Student: What are the two sequences?

Tutor: The target is a KH domain-containing protein from Pentapetalae: MPLSRLPPPSAVEMVIPGHAVGKVMGKGGSNIDNIRKISGAAVDIIDSKSSRGDQIAIISGTQEQKRAAENLIQAFIMAT

The starting antibody Fv is: VH: QVQLQQSRAELARPGASVKMSCKASGYTFEKYTIQWVKQRPGQALEWIGYIITYFDLKKNNQKFKDKATLTADKSSSTAYMQLSSLTSDDSAVYYCARDGRGLDYWGQGTTLTVSS VL: DIVLTQSPAILSVTPGDSVSLSCRASQSVSNNLHWYQQRSHESPRLLITYASTLESGIPSRFSGNGSGTDFTLNINSVETEDFGMYFCQQSGGRSLTFGGGTKLEIK

Predicted structure:
């Protein structure tokens, strides 16, 4: 996301627990890149500034794209 | 239209194994999680586990770790669940459901009866 | 595991009544709470996602509210097709768990 723009009002935010960040991202970002590709959603990962290393996924796109991205991210979180 | 079609009812003896299927249509099968859920008569729903094929990713509820094996065939858009070492406690209806934003589409259920 | 406790277990009403069903979580699930209807001999049907978002095709007499640990499903002016079981389900942890259900039955 450009620093000069706010996310769209319809964007979904998901917390990624610190223990799951590695799994969601994958080696070299491979998992998150494939999540973007498969879902078609824009997914930005930002630091929540949590002491636990939590991060926030900001997900934007069509309703179907956001649904797919949320499902995929949640699946990786649950697999930890 | 999204549809999940499950295999027919099963009758099994204790100690046997059964493998039931969940055939998906109307969406891109590999992109969504398939959740498996158990329901004994008059009882609450119990989560078994999930699978998603694109990432070769799956997880079982710890309770079902040695009971249920989840697999899928991308080419036929079909998810499978094998239940092993059956006991009467395994008698239930088993559902598959697509997980998008909540469990938005459900199969019709497969009834398993385990009797001695 | 996060335990979801639904109350009441049985709710007997006359068509036209408005009702509220409760779901309480043993720890916070934020808004990761979903509601399902299951009519006799049918698969569950998703009604409400993320505590308050009505699924497409679900009548507007259904609504949900709450966050954290306390959640409510509301049915305004119950219709005869609404009788059946209602379950809450959480997705805020490392596992999915379901409430024990509330049976909505005709008085």
């Amino acid at each position: 996301m450009p620093l000069s723009r706010l996310p769209p009002p319809s964007a979904v935010e998901m917390v990624i627990p610190g223990h799951a960040v590695g799994k969601v991202m994958g080696k070299g970002g491979s998992n998150i890149d494939n999540i973007r590709k498969i879902s078609g959603a824009a997914v930005d990962i930002i630091d929540s500034k949590s002491s636990r290393g939590d991060q926030i996924a900001i997900i934007s796109g069509t309703q179907e794209q956001k649904r797919a991205a949320e499902n995929l991210i949640q699946a990786f979180i649950m697999a930890t | 239209q999204v549809q999940l079609q499950q295999s027919r009812a099963e009758l099994a003896r204790p100690g046997a194994s059964v493998k039931m299927s969940c055939k998906a249509s109307g969406y891109t099968f590999e992109k969504y999680t398939i959740q498996w859920v158990k329901q004994r008569p008059g009882q609450a729903l119990e989560w078994i586990g999930y699978i998603i094929t694109y990432f070769d990713l799956k997880k079982n509820n710890q309770k079902f770790k040695d009971k249920a094996t989840l697999t899928a065939d991308k080419s036929s858009s079909t998810a499978y669940m094998q239940l092993s070492s059956l006991t009467s406690d395994d008698s239930a209806v088993y559902y598959c459901a697509r997980d998008g934003r909540g469990l938005d589409y459900w199969g019709q259920g497969t009834t398993l009866t385990v009797s001695s | 595991d996060i335990v979801l406790t639904q109350s009441p277990a049985i709710l007997s009403v006359t068509p036209g009544d408005s009702v509220s069903l409760s779901c309480r979580a043993s720890q916070s699930v934020s808004n990761n709470l979903h509601w399902y209807q299951q009519r006799s001999h049918e698969s569950p049907r998703l009604l409400i996602t993320y505590a308050s978002t009505l699924e497409s095709g679900i009548p507007s007499r259904f609504s949900g509210n709450g966050s954290g640990t306390d959640f409510t499903l509301n049915i305004n002016s119950v219709e005869t097709e609404d009788f059946g079981m209602y379950f809450c389900q959480q997705s805020g942890g490392r596992s999915l768990t379901f409430g024990g259900g509330t049976k909505l039955e005709i008085k």

Numbering runs sequentially along each chain. All structures and binding outcomes here are computed predictions, not laboratory measurements.

Student: Where is the site?

Tutor: Mainly on the target's helices. VH Tyr54 and Phe55 lie against Asn34 and Ile38, VH Tyr32 and Thr33 meet Glu64 and Asn71, and VH Tyr50 covers Ala75 and Met78. VL CDR3 reaches His19 and Gln74. Residues marked VH or VL are the binder's; the rest are the target's.

Student: How does VL G93S affect the bound state?

Tutor: Its predicted stability is about the same, so Gly stays. Gly grazes Gln74 and Met78 from CDR3; Ser also brushes Ile77 but forms nothing firm. A backbone hydrogen bond to Gln74 shifts from VL Ser91 to VL Gly92.

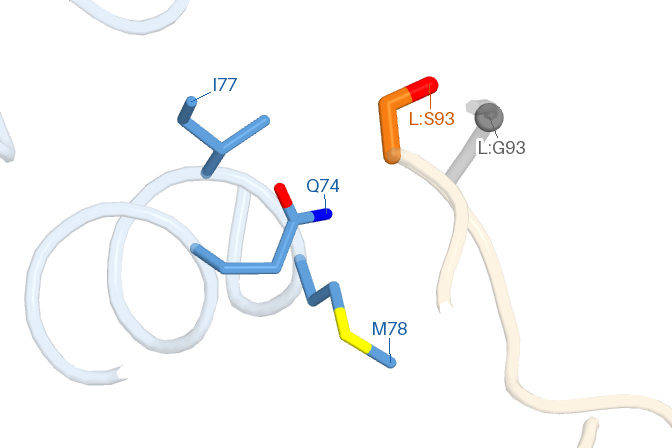
VL G93S near target Gln74, Ile77 and Met78, with the old side chain gray, the new orange and target residues blue. The close-ups each come from a single predicted structure, whose polar contacts are dashed; only those that persist from model to model count as bonds in the text.

Student: I need a binder at least as good as the working design. Does VH T33S clear that bar?

Tutor: Yes, it is predicted to surpass it, and becomes the working design. This CDR1 residue keeps its hydrogen bond to Asn71 and adds one through its backbone, while VH Tyr32 gains packing on Asn71. Shedding the methyl may let the loop settle closer.

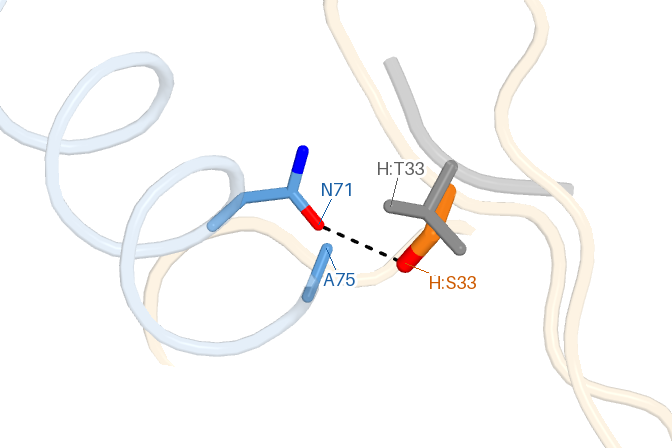
VH T33S near target Asn71 and Ala75.

Student: If I drop VH Y50L with VH R98K from the panel, do I miss a better binder?

Tutor: No, drop it; predicted binding declines steeply. In CDR2, Leu still packs on Ala75 and Met78 but lacks Tyr's hydrogen bond to the Ala75 backbone. In CDR3, Lys loses the salt bridge that VH Arg98 now makes with Glu64. Either loss could be responsible.

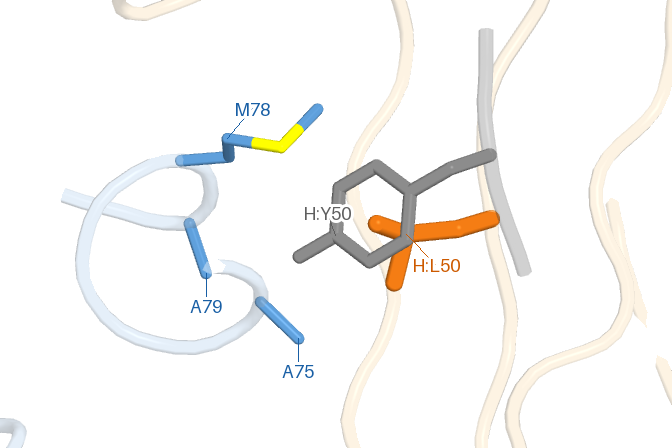
VH Y50L near target Ala75, Met78 and Ala79.

Student: Where does VH Y50H stand relative to the working design?

Tutor: Far behind, in the predictions. His also packs on Ala75 and Met78 without the hydrogen bond. Its shorter ring probably cannot reach the backbone as Tyr's hydroxyl does.

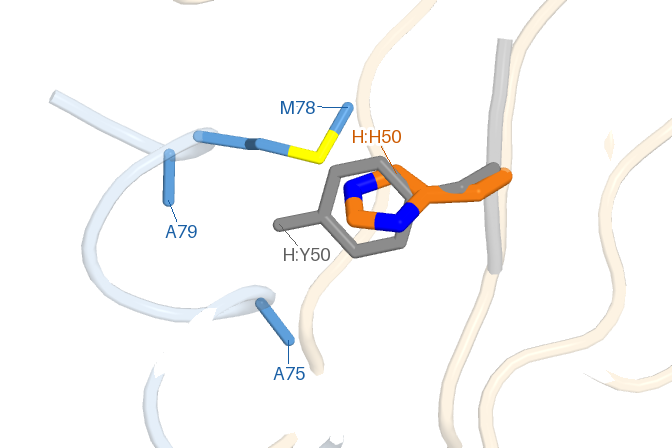
VH Y50H near target Ala75, Met78 and Ala79.

Student: Is binding gained or reduced with VH Y50E?

Tutor: Predicted binding is greatly reduced. The complex cannot be placed reliably, so there are no new contacts to interpret. A carboxylate plausibly suits the nonpolar Ala75 and Met78 poorly.

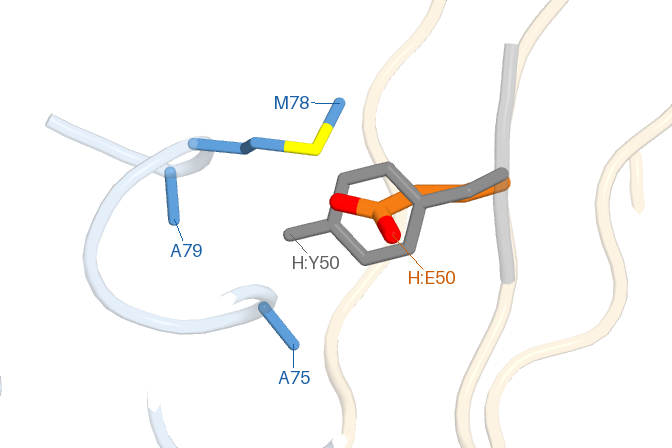
VH Y50E near target Ala75, Met78 and Ala79.

Student: How would you characterise the impact of VH G100W?

Tutor: The modelled complex is destabilised. Gly only skims Arg67 and Asn71 from CDR3, whereas Trp packs on Ile38 and Ala68 and bonds to Asn71 through its backbone. However, VH Lys31 and Tyr32 lose hydrogen bonds to Asn71 and Glu64, respectively, suggesting that the bulk displaces CDR1.

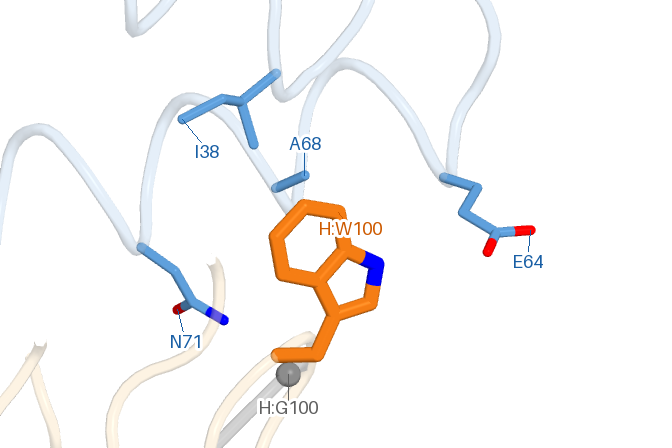
VH G100W near target Ile38, Glu64, Ala68 and Asn71, with the old binder overlaid on the new pose.

Student: Is VH F55W at least as good as the working design?

Tutor: No, it is predicted to fall far short. Phe lies against Asn34, Ile35, Leu72 and Phe76 from CDR2. Trp keeps these, reaches Ile38 and hydrogen-bonds to Asn31, so its own contacts don't explain the decline. The larger ring may shift the fit, since VH Lys31 loses its bond to Asn71 and VL Arg94 one to Thr80.

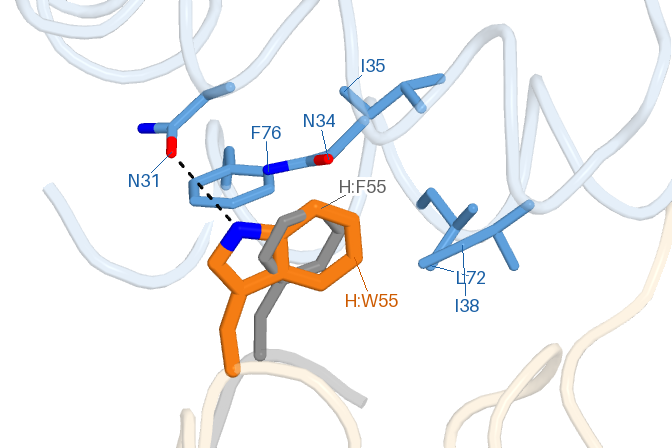
VH F55W near target Asn31, Asn34, Ile35, Ile38, Leu72 and Phe76.

Student: Would skipping VL G93L mean missing a better binder?

Tutor: No, it is expected to bind about the same, and Gly stays. Gly's backbone bond to Gln74, present in the working design, gives way to Leu packing on Pro17. With Ser also neutral, the position seems tolerant.

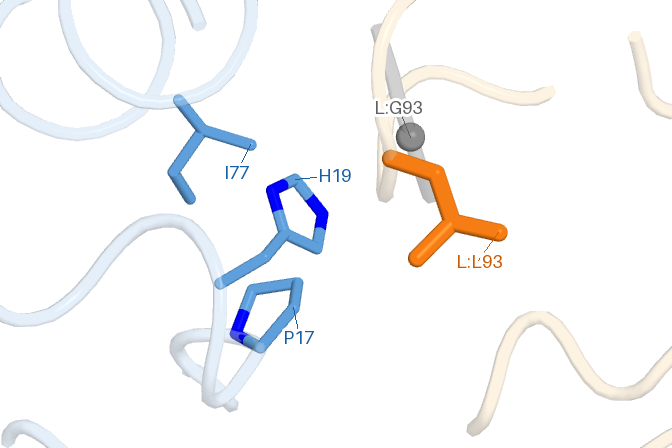
VL G93L near target Pro17, His19 and Ile77.

Student: Where does VH S33N stand?

Tutor: Far behind in predicted binding. Ser's hydrogen bonds to Asn71 disappear, and Asn merely brushes Asn71 and Ala75. The longer amide is polar too, but apparently lacks the right geometry.

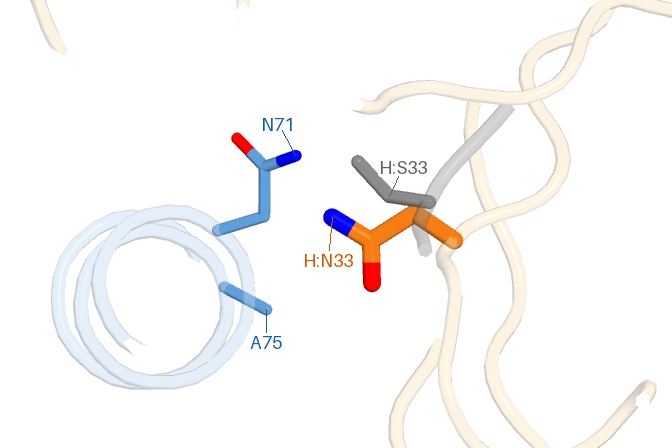
VH S33N near target Asn71 and Ala75.

Student: Is binding gained or reduced by VH F55V with VH R98G?

Tutor: Reduced, by prediction. Val retains Leu72 and Phe76 but no longer reaches Asn34 or Ile35, and Gly gives up the Glu64 salt bridge. VL Glu55 also loses its salt bridge to Arg67. The two replacements' effects cannot be separated.

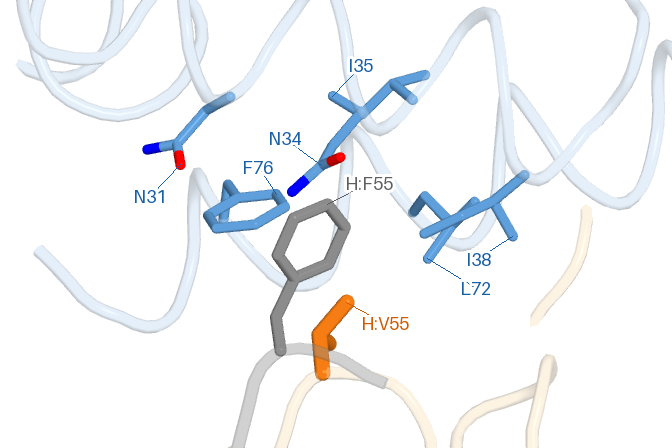
VH F55V near target Asn31, Asn34, Ile35, Ile38, Leu72 and Phe76.

Student: What does VH Y50M with VL S95G do to the bound state?

Tutor: It is predicted to be destabilised. Met packs on Ala75 and Met78 but lacks the bond to Ala75, while VL position 95, in CDR3, only grazes Met78 as either Ser or Gly. Losing Tyr is the likelier cause, given the earlier mutants, though this pair cannot prove it.

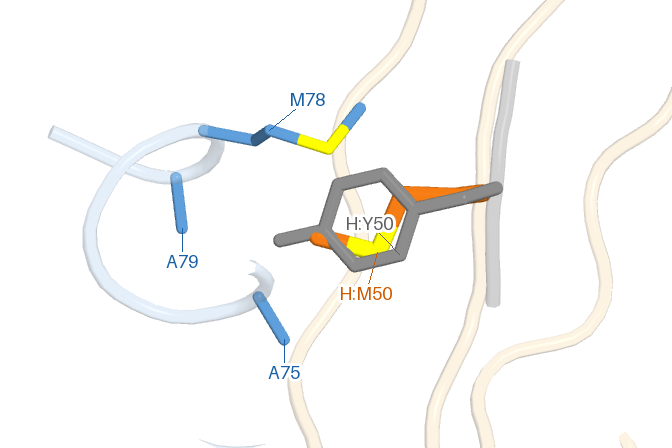
VH Y50M near target Ala75, Met78 and Ala79.

Student: Does VH S33G at least match the working design?

Tutor: No, it falls far short in the prediction. Gly makes no lasting contact where Ser holds Asn71, and VH Tyr32 loses its hold on Glu64 and Arg67. Smallness alone is insufficient; the hydroxyl probably helps anchor the loop.

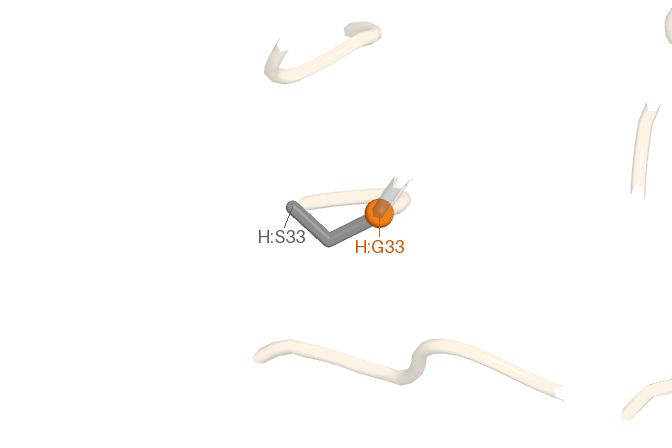
VH S33G, with the old binder overlaid on the new pose.

Student: Would leaving out VH Y32F mean missing a better binder?

Tutor: Yes, keep it; it is predicted to bind better and becomes the working design. Phe gives up Tyr's hydrogen bonds to Glu64 but packs against it, still covering Arg67, Ala68 and Asn71. VH Gly100 gains a backbone bond to Arg67. Perhaps the hydroxyl's bonds never repaid the cost of taking it out of water.

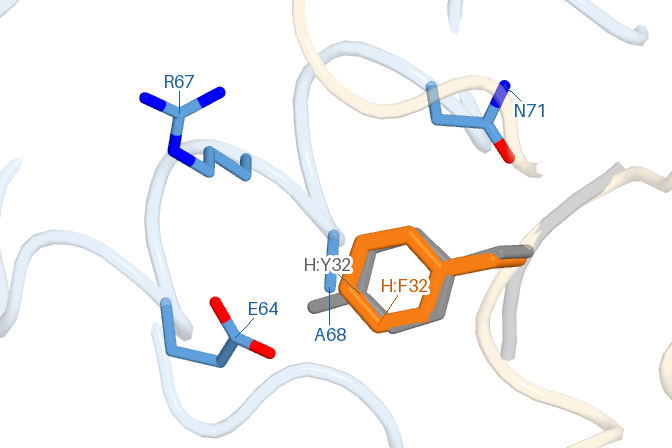
VH Y32F near target Glu64, Arg67, Ala68 and Asn71.

Student: Where does VL S95T stand?

Tutor: Level in predicted binding, so Ser stays. Both side chains only skim Met78, and the extra methyl finds no new contact.

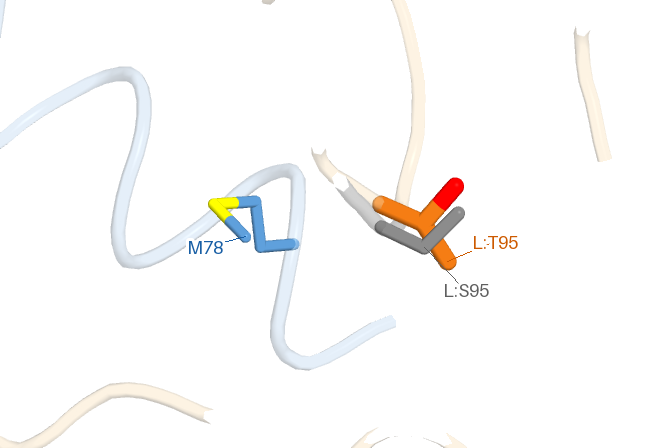
VL S95T near target Met78.

Student: Is binding gained or reduced with VH S33Y?

Tutor: Sharply reduced, by prediction, and no trustworthy bound arrangement emerges. A large ring probably cannot fit where Ser sits against Asn71.

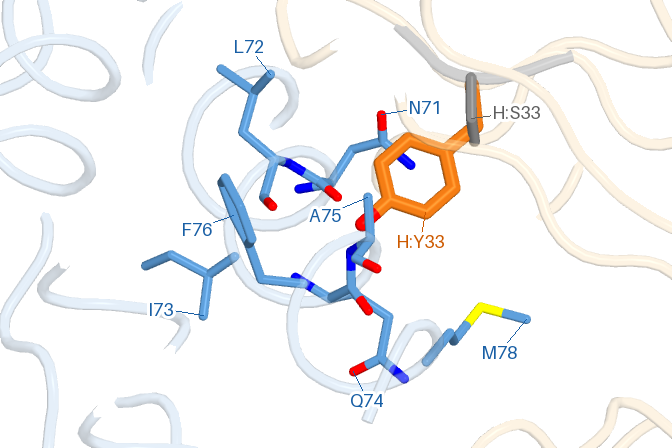
VH S33Y overlaid on the earlier design's pose, near target Asn71, Leu72, Gln74, Ala75 and Met78.

Student: How does VH F32S with VL S91I affect the bound state?

Tutor: The modelled complex is destabilised. Ser abandons Phe's packing on Glu64, Arg67 and Ala68, and only brushes Asn71. In VL CDR3, Ile loses Ser's backbone bond to Gln74. Both losses may contribute.

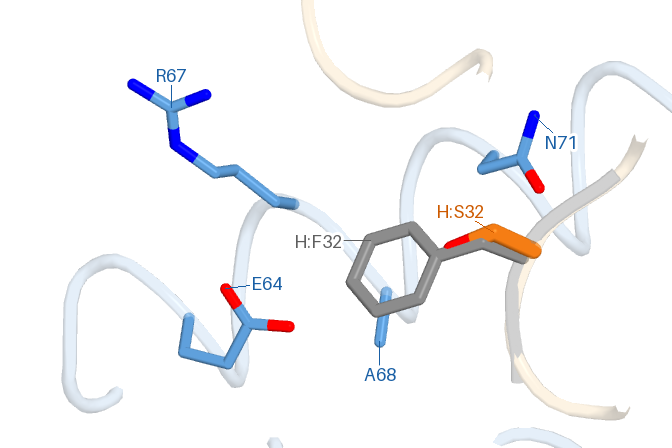
VH F32S near target Glu64, Arg67, Ala68 and Asn71.

Student: Is VH I52E with VL N32Y at least as good as the working design?

Tutor: Yes, it is predicted to surpass it, and both replacements carry forward. In VH CDR2, Ile's packing on Leu72 gives way to Glu grazing Leu72 and Ala75. In VL CDR1, where Asn has no lasting contact, the longer Tyr hydrogen-bonds to the backbone of Val15, on a strand. VH Phe55 also gains packing on Asn31. The new bond is a plausible explanation, but neither replacement appears alone.

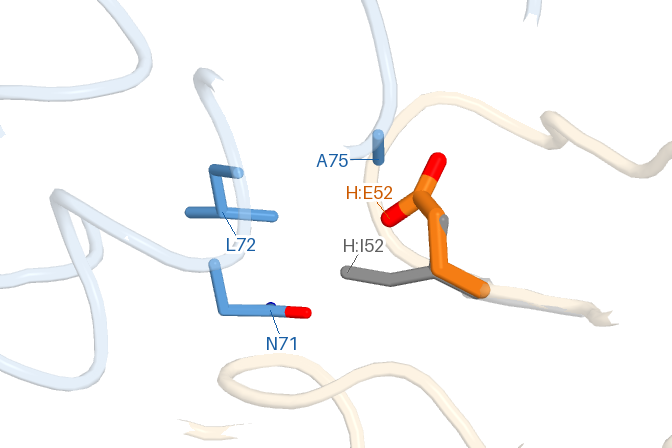
VH I52E near target Asn71, Leu72 and Ala75.

Student: Which design is best overall?

Tutor: That one, carrying VH Y32F, T33S and I52E with VL N32Y. It is predicted to bind far better than the start, and its interface is modelled with confidence. Its sequence is: VH: QVQLQQSRAELARPGASVKMSCKASGYTFEKFSIQWVKQRPGQALEWIGYIETYFDLKKNNQKFKDKATLTADKSSSTAYMQLSSLTSDDSAVYYCARDGRGLDYWGQGTTLTVSS VL: DIVLTQSPAILSVTPGDSVSLSCRASQSVSNYLHWYQQRSHESPRLLITYASTLESGIPSRFSGNGSGTDFTLNINSVETEDFGMYFCQQSGGRSLTFGGGTKLEIK

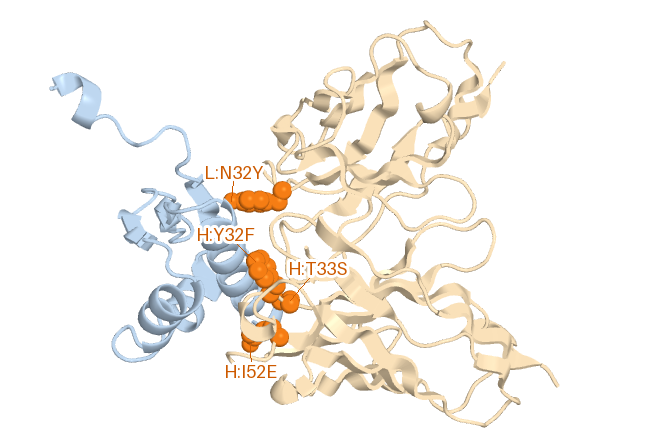
The final complex, with the target pale blue, the binder pale orange and side chains differing from the start as orange spheres.

Student: What does this target want from a binder?

Tutor: The predictions favor a close fit along the helix from Glu64 to Met78. They prefer Ser at VH 33, a small hydroxyl-bearing residue for Asn71, with Phe at VH 32 lying over Arg67 and Ala68. Tyr at VH 50 both covers Met78 and reaches the Ala75 backbone, and Phe at VH 55 suits the patch around Ile35, Leu72 and Phe76.

The best model also has salt bridges from VH Arg98 to Glu64 and from VH Asp104 and VL Glu55 to Arg67, though their separate worth is unknown. VL Tyr32 with VH Glu52 is favored as a pair, while VL 93 and 95 tolerate the replacements tried.

The predictions argue against Gly, Asn or Tyr at VH 33, replacing VH Tyr50, and Trp at VH 55 or 100. Extra bulk can add local contacts here and still weaken predicted binding.